# Mutating a nanobody against a bacterial SnoaL-like domain-containing protein

Target sequence: MLTQEAIKELAIDWYKKLDVHVPMVEVLPLLADAELEMVFPEATVYGYAGFEGWFQRVIRIFFDEVHTVKSVESEISGDKATVKVVVQWEASVWNAPEPFSKRIKCDAFQTWEVKLNDAGKVIISKYIVDGLEYHEGSATL

Starting nanobody: QVQLVESGGALVQPGGSLRLSCAASGFTVSKYFMRWYRQAPGKEREWVAGMILGEIFTSYEDSVKGRFTISRDDARNTVYLQMNSLKPEDTAVYYCNVYPRSRYWGQGTQVTVSS

A model of the two together, with the target as the first chain:
Amino acid sequence: MLTQEAIKELAIDWYKKLDVHVPMVEVLPLLADAELEMVFPEATVYGYAGFEGWFQRVIRIFFDEVHTVKSVESEISGDKATVKVVVQWEASVWNAPEPFSKRIKCDAFQTWEVKLNDAGKVIISKYIVDGLEYHEGSATL
Amino acid sequence: QVQLVESGGALVQPGGSLRLSCAASGFTVSKYFMRWYRQAPGKEREWVAGMILGEIFTSYEDSVKGRFTISRDDARNTVYLQMNSLKPEDTAVYYCNVYPRSRYWGQGTQVTVSS
């Protein structure tokens, strides 16, 4: 049964995995495949293959990532939900050969669609980064 | 009064090249995530190209990778799409927009790739 608590646990688990750049095998169980759509500022990707292309590129660019969940609000309908997430994202980027890295710190506003899979686990089927609000002093994307 | 004006679309033969322009007014393109989209007849508008970290990190839909290049000129507040090795399946109306999606779409610019 899909619950607010299960969705919040999914969000926390997802961002922890993103922060430490886990192997694909550890993150894929949180995602749908055939119906997965992800919309990032620079790209729209589909399915596990699209996510892998995006993920492998971004983990090579961004380091020392910290996601701090600020809110997770869900509107549940049966075995699906629309989820609004506000998460503080911190990350560093280094554009070689610059002498110093740059630090990004912003609030990311996201809309997800989640559902129960065949095993009764909550998975993400739609993931939209709606916008970013940078904190003072932040580098920008 | 956000405005986006796409231009540079034309009829070209397969293998040809075009450079599309997106002149923006009412906002500064360097403060936003600018993206290119296209809409083929009978299809929904689809993402084609985007960039972050200025022009350092560019991303492309799979069918256009290696053929299309997104760029911008901050002094002219303009975004470009260089399209090389054009194919008939690239035929579409091309649009630029701010990410994630603004209500303010321009009229687009028609690209037709035909013998």

The target site combines strand and loop residues at Val39–Thr44, Val129–Tyr134 and Thr140–Leu141 with a helix bearing Arg57 and Ile61, and a patch around Val93. All mutations are in the nanobody, whose numbering is sequential and follows no antibody scheme. Structures and binding effects alike are computed, and none has been tested experimentally.

## Thr58Ala and Pro100Thr

True or false: Thr58Ala with Pro100Thr would boost affinity for the target.

Result: False; predicted affinity falls sharply. Originally, the backbone of Thr58 in CDR2 hydrogen-bonds to target Arg57, and Pro100 in CDR3 rests against target Asp130. The variant has no reliable binding pose, and the two mutations' effects cannot be separated.

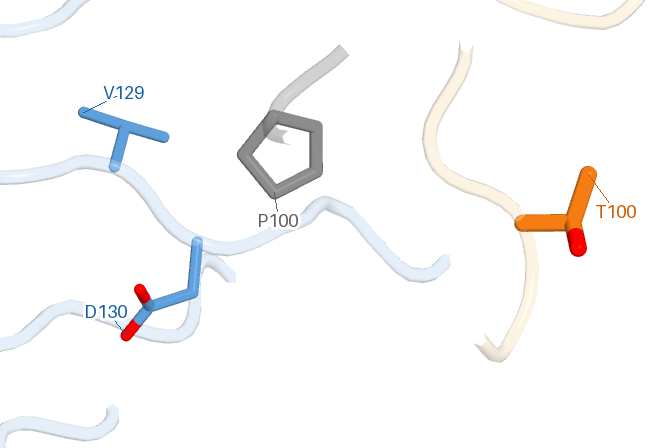
Pro100Thr near target Val129 and Asp130, overlaid on the earlier design's pose, with the old side chain gray, the new one orange and target residues blue. Only one of the repeated predictions is pictured each time, with dashes for its possible hydrogen bonds; the description keeps to bonds found in a majority of the models.

## Tyr99Ser

Can Tyr99Ser be regarded as beneficial for target engagement?

Result: No, it is predicted to be highly detrimental. Tyr99 in CDR3 lies against target Val39, Phe40, Pro41 and Val129, hydrogen-bonding to both valine backbones. With serine, no convincing pose emerges, probably because it is too small and polar to cover this hydrophobic patch.

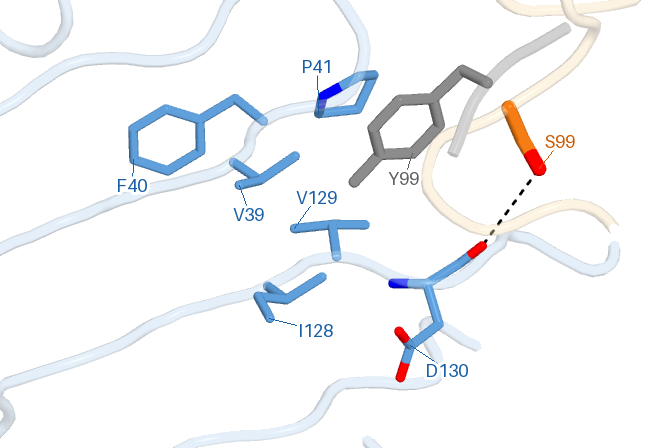
Tyr99Ser beside target Val39, Phe40, Pro41 and Val129.

## Phe33Ala

True or false: the Phe33Ala variant binds less tightly than the best design so far.

Result: False; it is predicted to bind more tightly. Phe33 in CDR1 touches target Pro41, Leu132 and Leu141, whereas alanine reaches only Pro41. Nearby, binder Tyr99 trades its hydrogen bond to target Val39 for one to Gly131, and binder Arg35 loses its bond to target Thr44. Removing the ring may let the surfaces settle together better. Ala33 is kept.

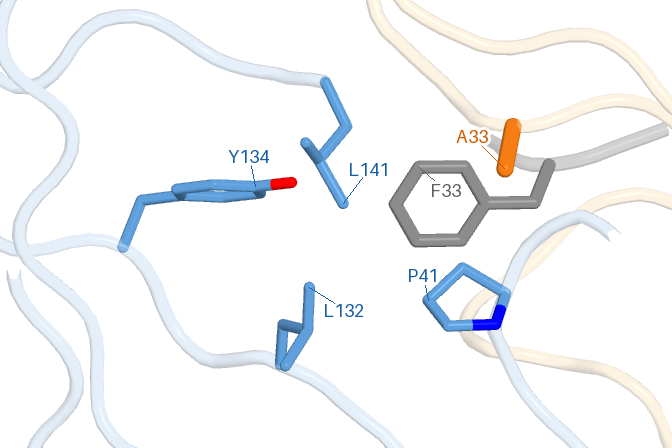
Phe33Ala beside target Pro41, Leu132 and Leu141.

## Ser102Glu

True or false: Ser102Glu would raise affinity.

Result: False; predicted affinity goes down. Neither side chain at this CDR3 position makes a lasting target contact, so direct contacts offer no explanation. Repulsion from nearby target Asp130 is one possibility.

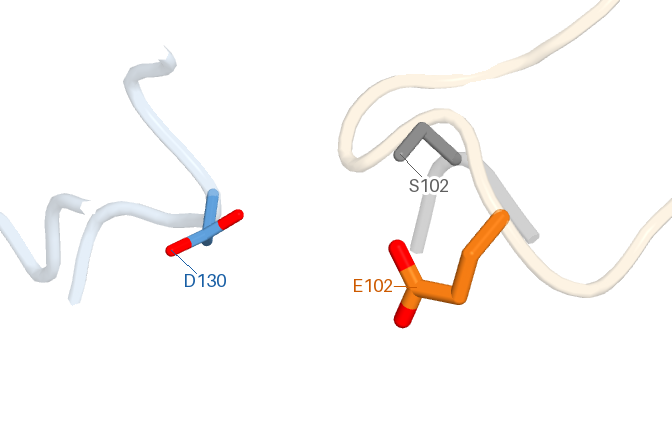
Ser102Glu near target Asp130.

## Ile56Leu and Phe57Leu

Can Ile56Leu with Phe57Leu be considered helpful for binding?

Result: Yes, the pair is predicted to help. In CDR2, Ile56 rests on target Asn95, while its replacement only grazes that area. Leu57 retains the phenylalanine's contacts with target Glu42 and Ile61 but gives up Arg57 and Val58. A smaller hydrophobic group may suit the helix better, although this variant isolates neither mutation. Both are kept.

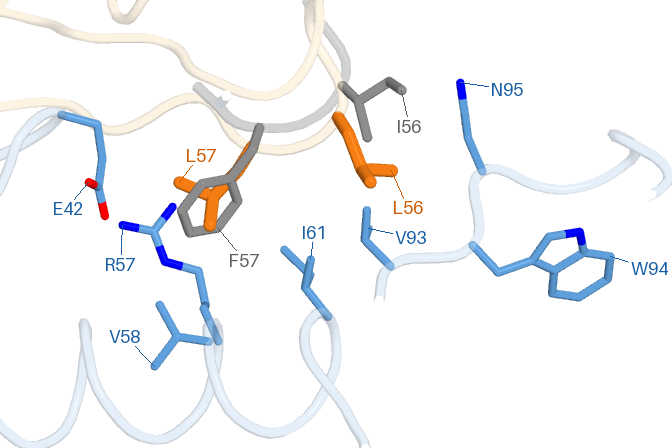
Phe57Leu and Ile56Leu beside target Glu42, Arg57, Ile61 and Asn95.

## Tyr99Leu and Arg103Asn

True or false: Tyr99Leu with Arg103Asn binds less tightly than the best design so far.

Result: False; modeled binding is tighter. Leu99 still covers target Pro41 and Gly131, without tyrosine's hydrogen bonds. Given the serine result, hydrophobic bulk seems more important here than a hydroxyl. In CDR3, Asn103 brushes target Asp130, where arginine had no stable contact. Binder Tyr32 now meets target Tyr134, and binder Arg35 and Leu53 gain hydrogen bonds to the target backbone. Both mutations carry forward, their individual contributions unknown.

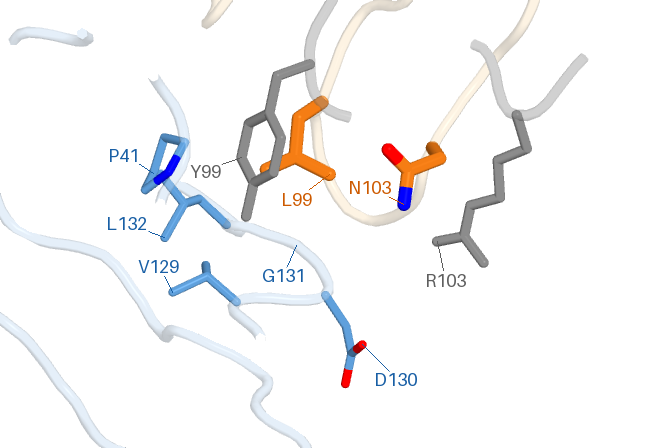
Tyr99Leu and Arg103Asn beside target Pro41, Val129, Asp130 and Gly131.

## Ala33Phe

True or false: Ala33Phe would now boost affinity.

Result: False; predicted affinity drops steeply. The ring regains target Leu132 and Leu141, but binder Lys31 and Pro100 lose their backbone hydrogen bonds to target Thr140 and Leu132, and binder Tyr32 leaves target Tyr134. Phenylalanine appears to act as a wedge, holding neighboring residues off the target.

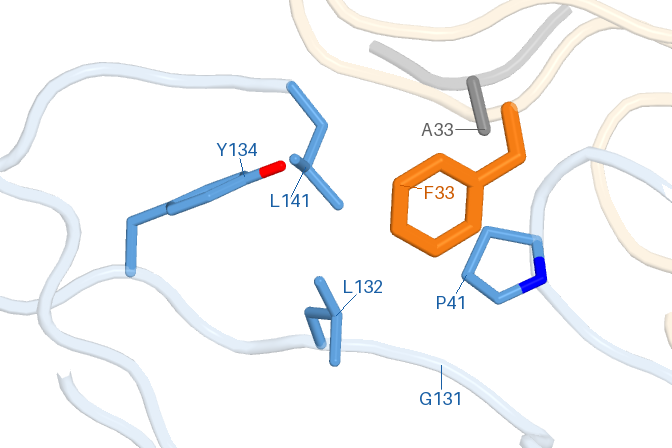
Ala33Phe beside target Pro41, Leu132, Tyr134 and Leu141.

## Lys31His and Leu57Ala

Can Lys31His with Leu57Ala be regarded as beneficial?

Result: No, the pair is predicted to be detrimental. His31 in CDR1 preserves the backbone hydrogen bond to target Thr140 and adds packing there. Ala57 loses target Glu42 and scarcely reaches Arg57 and Ile61, which leucine covers in the best design so far. Lost helix packing is a plausible cause, though histidine may contribute.

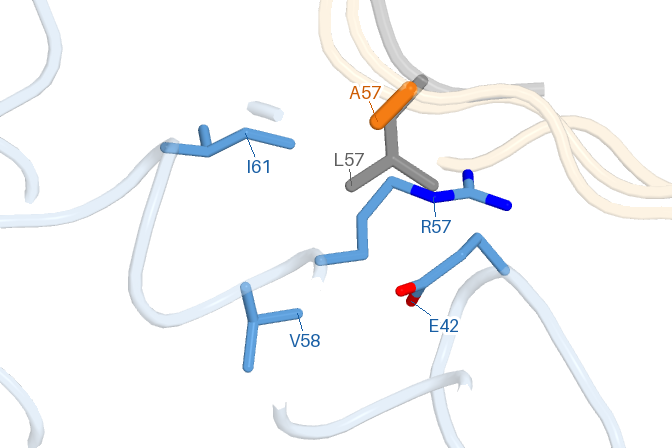
Leu57Ala beside target Glu42, Arg57 and Ile61.

## Lys31Trp

True or false: the Lys31Trp variant binds less tightly than the best design so far.

Result: True; it is predicted to bind far less tightly. Tryptophan leans on target Thr140, but the backbone hydrogen bond there disappears. So do the bonds from binder Arg35 and Pro100 to target Phe40 and Leu132, and binder Arg101's contact with target Phe109. The large indole may shift the whole interface.

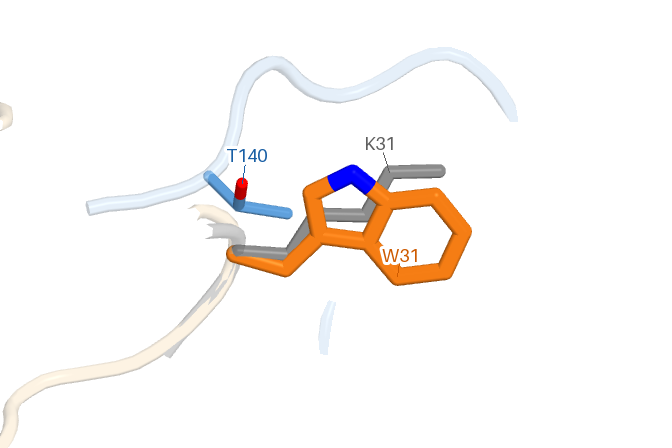
Lys31Trp beside target Thr140.

## Arg35Ser

True or false: Arg35Ser would strengthen binding.

Result: False; predicted affinity falls greatly, and no dependable pose remains. Arg35 in CDR1 hydrogen-bonds to the backbone of target Phe40 and Pro41. Arginine's long side chain can donate to several carbonyls at once, and serine is probably too short to substitute.

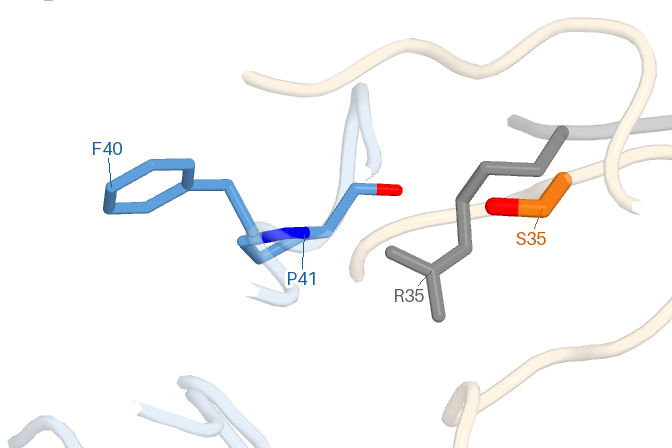
Arg35Ser beside target Phe40 and Pro41.

## Leu53Phe and Leu99Tyr

Can Leu53Phe with Leu99Tyr be considered good for target engagement?

Result: No, the pair is predicted to be very harmful. Leu53 in CDR2 nestles against target Phe62, Val93 and Leu141, sharing a backbone hydrogen bond with Leu141. Phenylalanine reaches target Trp89, Ile104 and Tyr134 but loses Val93 and that bond. Tyr99 hydrogen-bonds to target Val129 again, while binder Lys31 and Tyr32 lose their partners. Either ring might displace the binder, despite the new contacts.

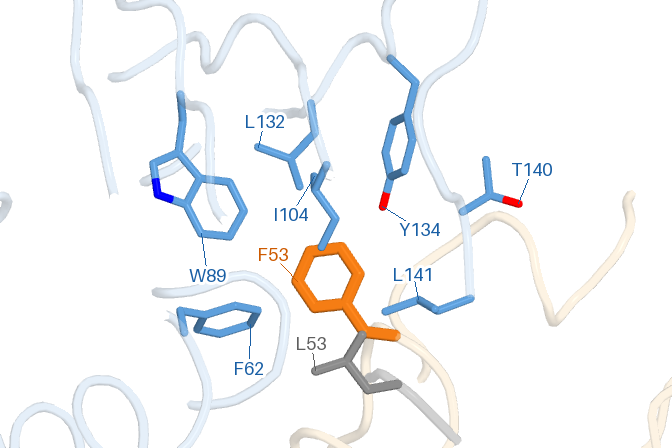
Leu53Phe beside target Phe62, Trp89, Ile104, Tyr134 and Leu141.

## Pro100Gln

True or false: the Pro100Gln variant binds less tightly than the best design so far.

Result: False; tighter binding is predicted. Both residues share a backbone hydrogen bond with target Leu132. With glutamine, binder Leu99 also touches that leucine, and binder Asn103 hydrogen-bonds to the backbone of target Asp130. Releasing proline's constraint may help CDR3 follow the target strand, although the earlier threonine pairing shows that removing proline guarantees nothing. Gln100 is kept.

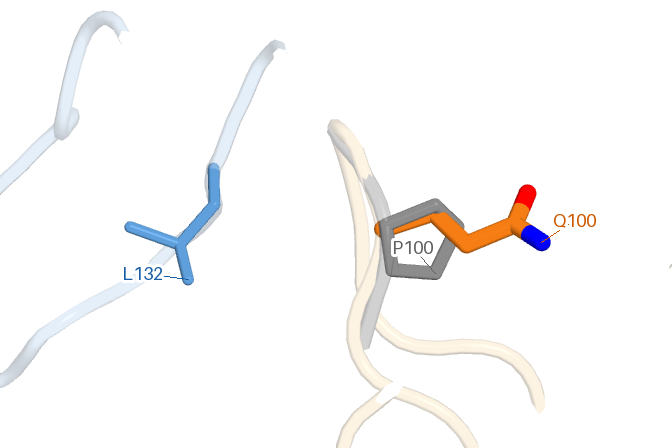
Pro100Gln beside target Leu132.

## Leu53Pro and Ser59Ala

True or false: Leu53Pro with Ser59Ala would increase affinity.

Result: False; predicted affinity decreases. Pro53 touches target Thr140 and Leu141 but loses Phe62, Val93 and the backbone hydrogen bond, perhaps because proline has no amide hydrogen. Ala59 in CDR2 still meets target Glu42 but lacks serine's hydrogen bond to target Arg57. Either loss could matter.

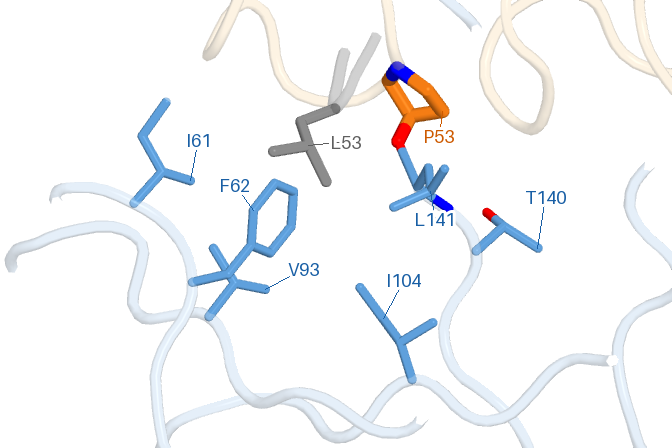
Leu53Pro beside target Phe62, Val93, Thr140 and Leu141.

## Gly50Leu and Arg101Pro

Can Gly50Leu with Arg101Pro be regarded as beneficial?

Result: No, the pair is predicted to be severely detrimental, leaving no credible pose. Gly50 in CDR2 skims target Glu42, where leucine might not fit. Arg101 in CDR3 rests on target Phe109, forms a salt bridge with Glu133 and shares a backbone hydrogen bond with Leu132. Proline offers neither charge nor an amide hydrogen, but either mutation could be responsible.

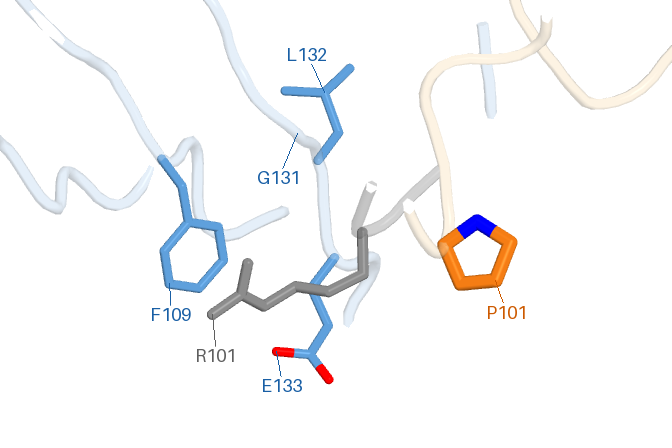
Arg101Pro near target Phe109, Leu132 and Glu133, overlaid on the earlier design's pose.

## Leu56Ile

True or false: the Leu56Ile variant binds less tightly than the best design so far.

Result: False; predicted binding is roughly equal, and Leu56 stays. Isoleucine rests on target Asn95, whereas leucine lightly touches target Ile61, Val93 and Asn95. This tolerance suggests that Phe57Leu drove the earlier paired gain.

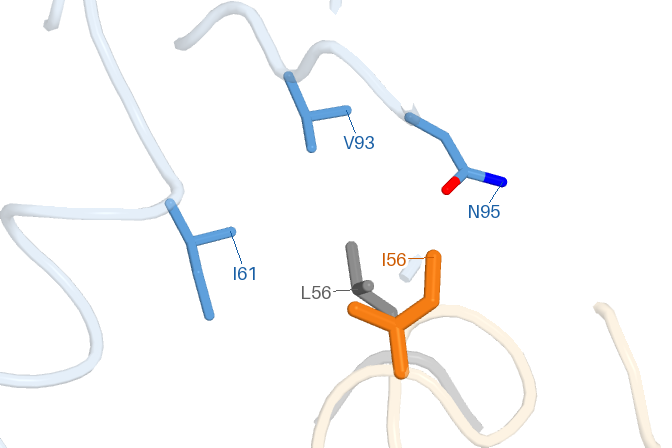
Leu56Ile beside target Ile61, Val93 and Asn95.

## The final design

The best design overall carries Phe33Ala, Ile56Leu, Phe57Leu, Tyr99Leu, Pro100Gln and Arg103Asn. It has a confidently modeled interface and is predicted to bind far better than the starting nanobody.

Final nanobody: QVQLVESGGALVQPGGSLRLSCAASGFTVSKYAMRWYRQAPGKEREWVAGMILGELLTSYEDSVKGRFTISRDDARNTVYLQMNSLKPEDTAVYYCNVLQRSNYWGQGTQVTVSS

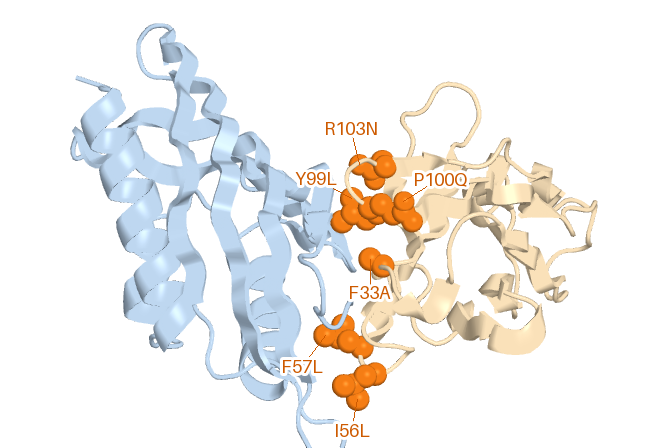
The final complex, with the target pale blue, the binder pale orange and side chains that differ from the start as orange spheres.

## What this target wants from a binder

Around target Pro41, the predictions favor a long hydrogen-bond donor at binder position 35, a small residue at 33 and hydrophobic bulk at 99. Leucine appears to suit position 99, position 53 against target Phe62, Val93 and Leu141, and position 57 against the helix, though all three preferences rest on paired mutations. Position 56 accepts leucine or isoleucine.

The favored models also keep backbone hydrogen bonds from binder positions 31, 53, 58, 100 and 101, with glutamine preferred to proline at 100. Binder Arg101 complements target Glu133, Ser59 bonds to target Arg57, Asn103 reaches target Asp130, and framework Trp47 covers target Glu42–Thr44.

The predictions argue against phenylalanine at binder position 33, tryptophan at 31, serine at 35 or 99, and glutamate at 102. Paired results also counsel caution with proline at 53 or 101, phenylalanine at 53, alanine at 57 and bulk at 50. Overall, they favor side chains that fill the available space while letting the two backbones meet.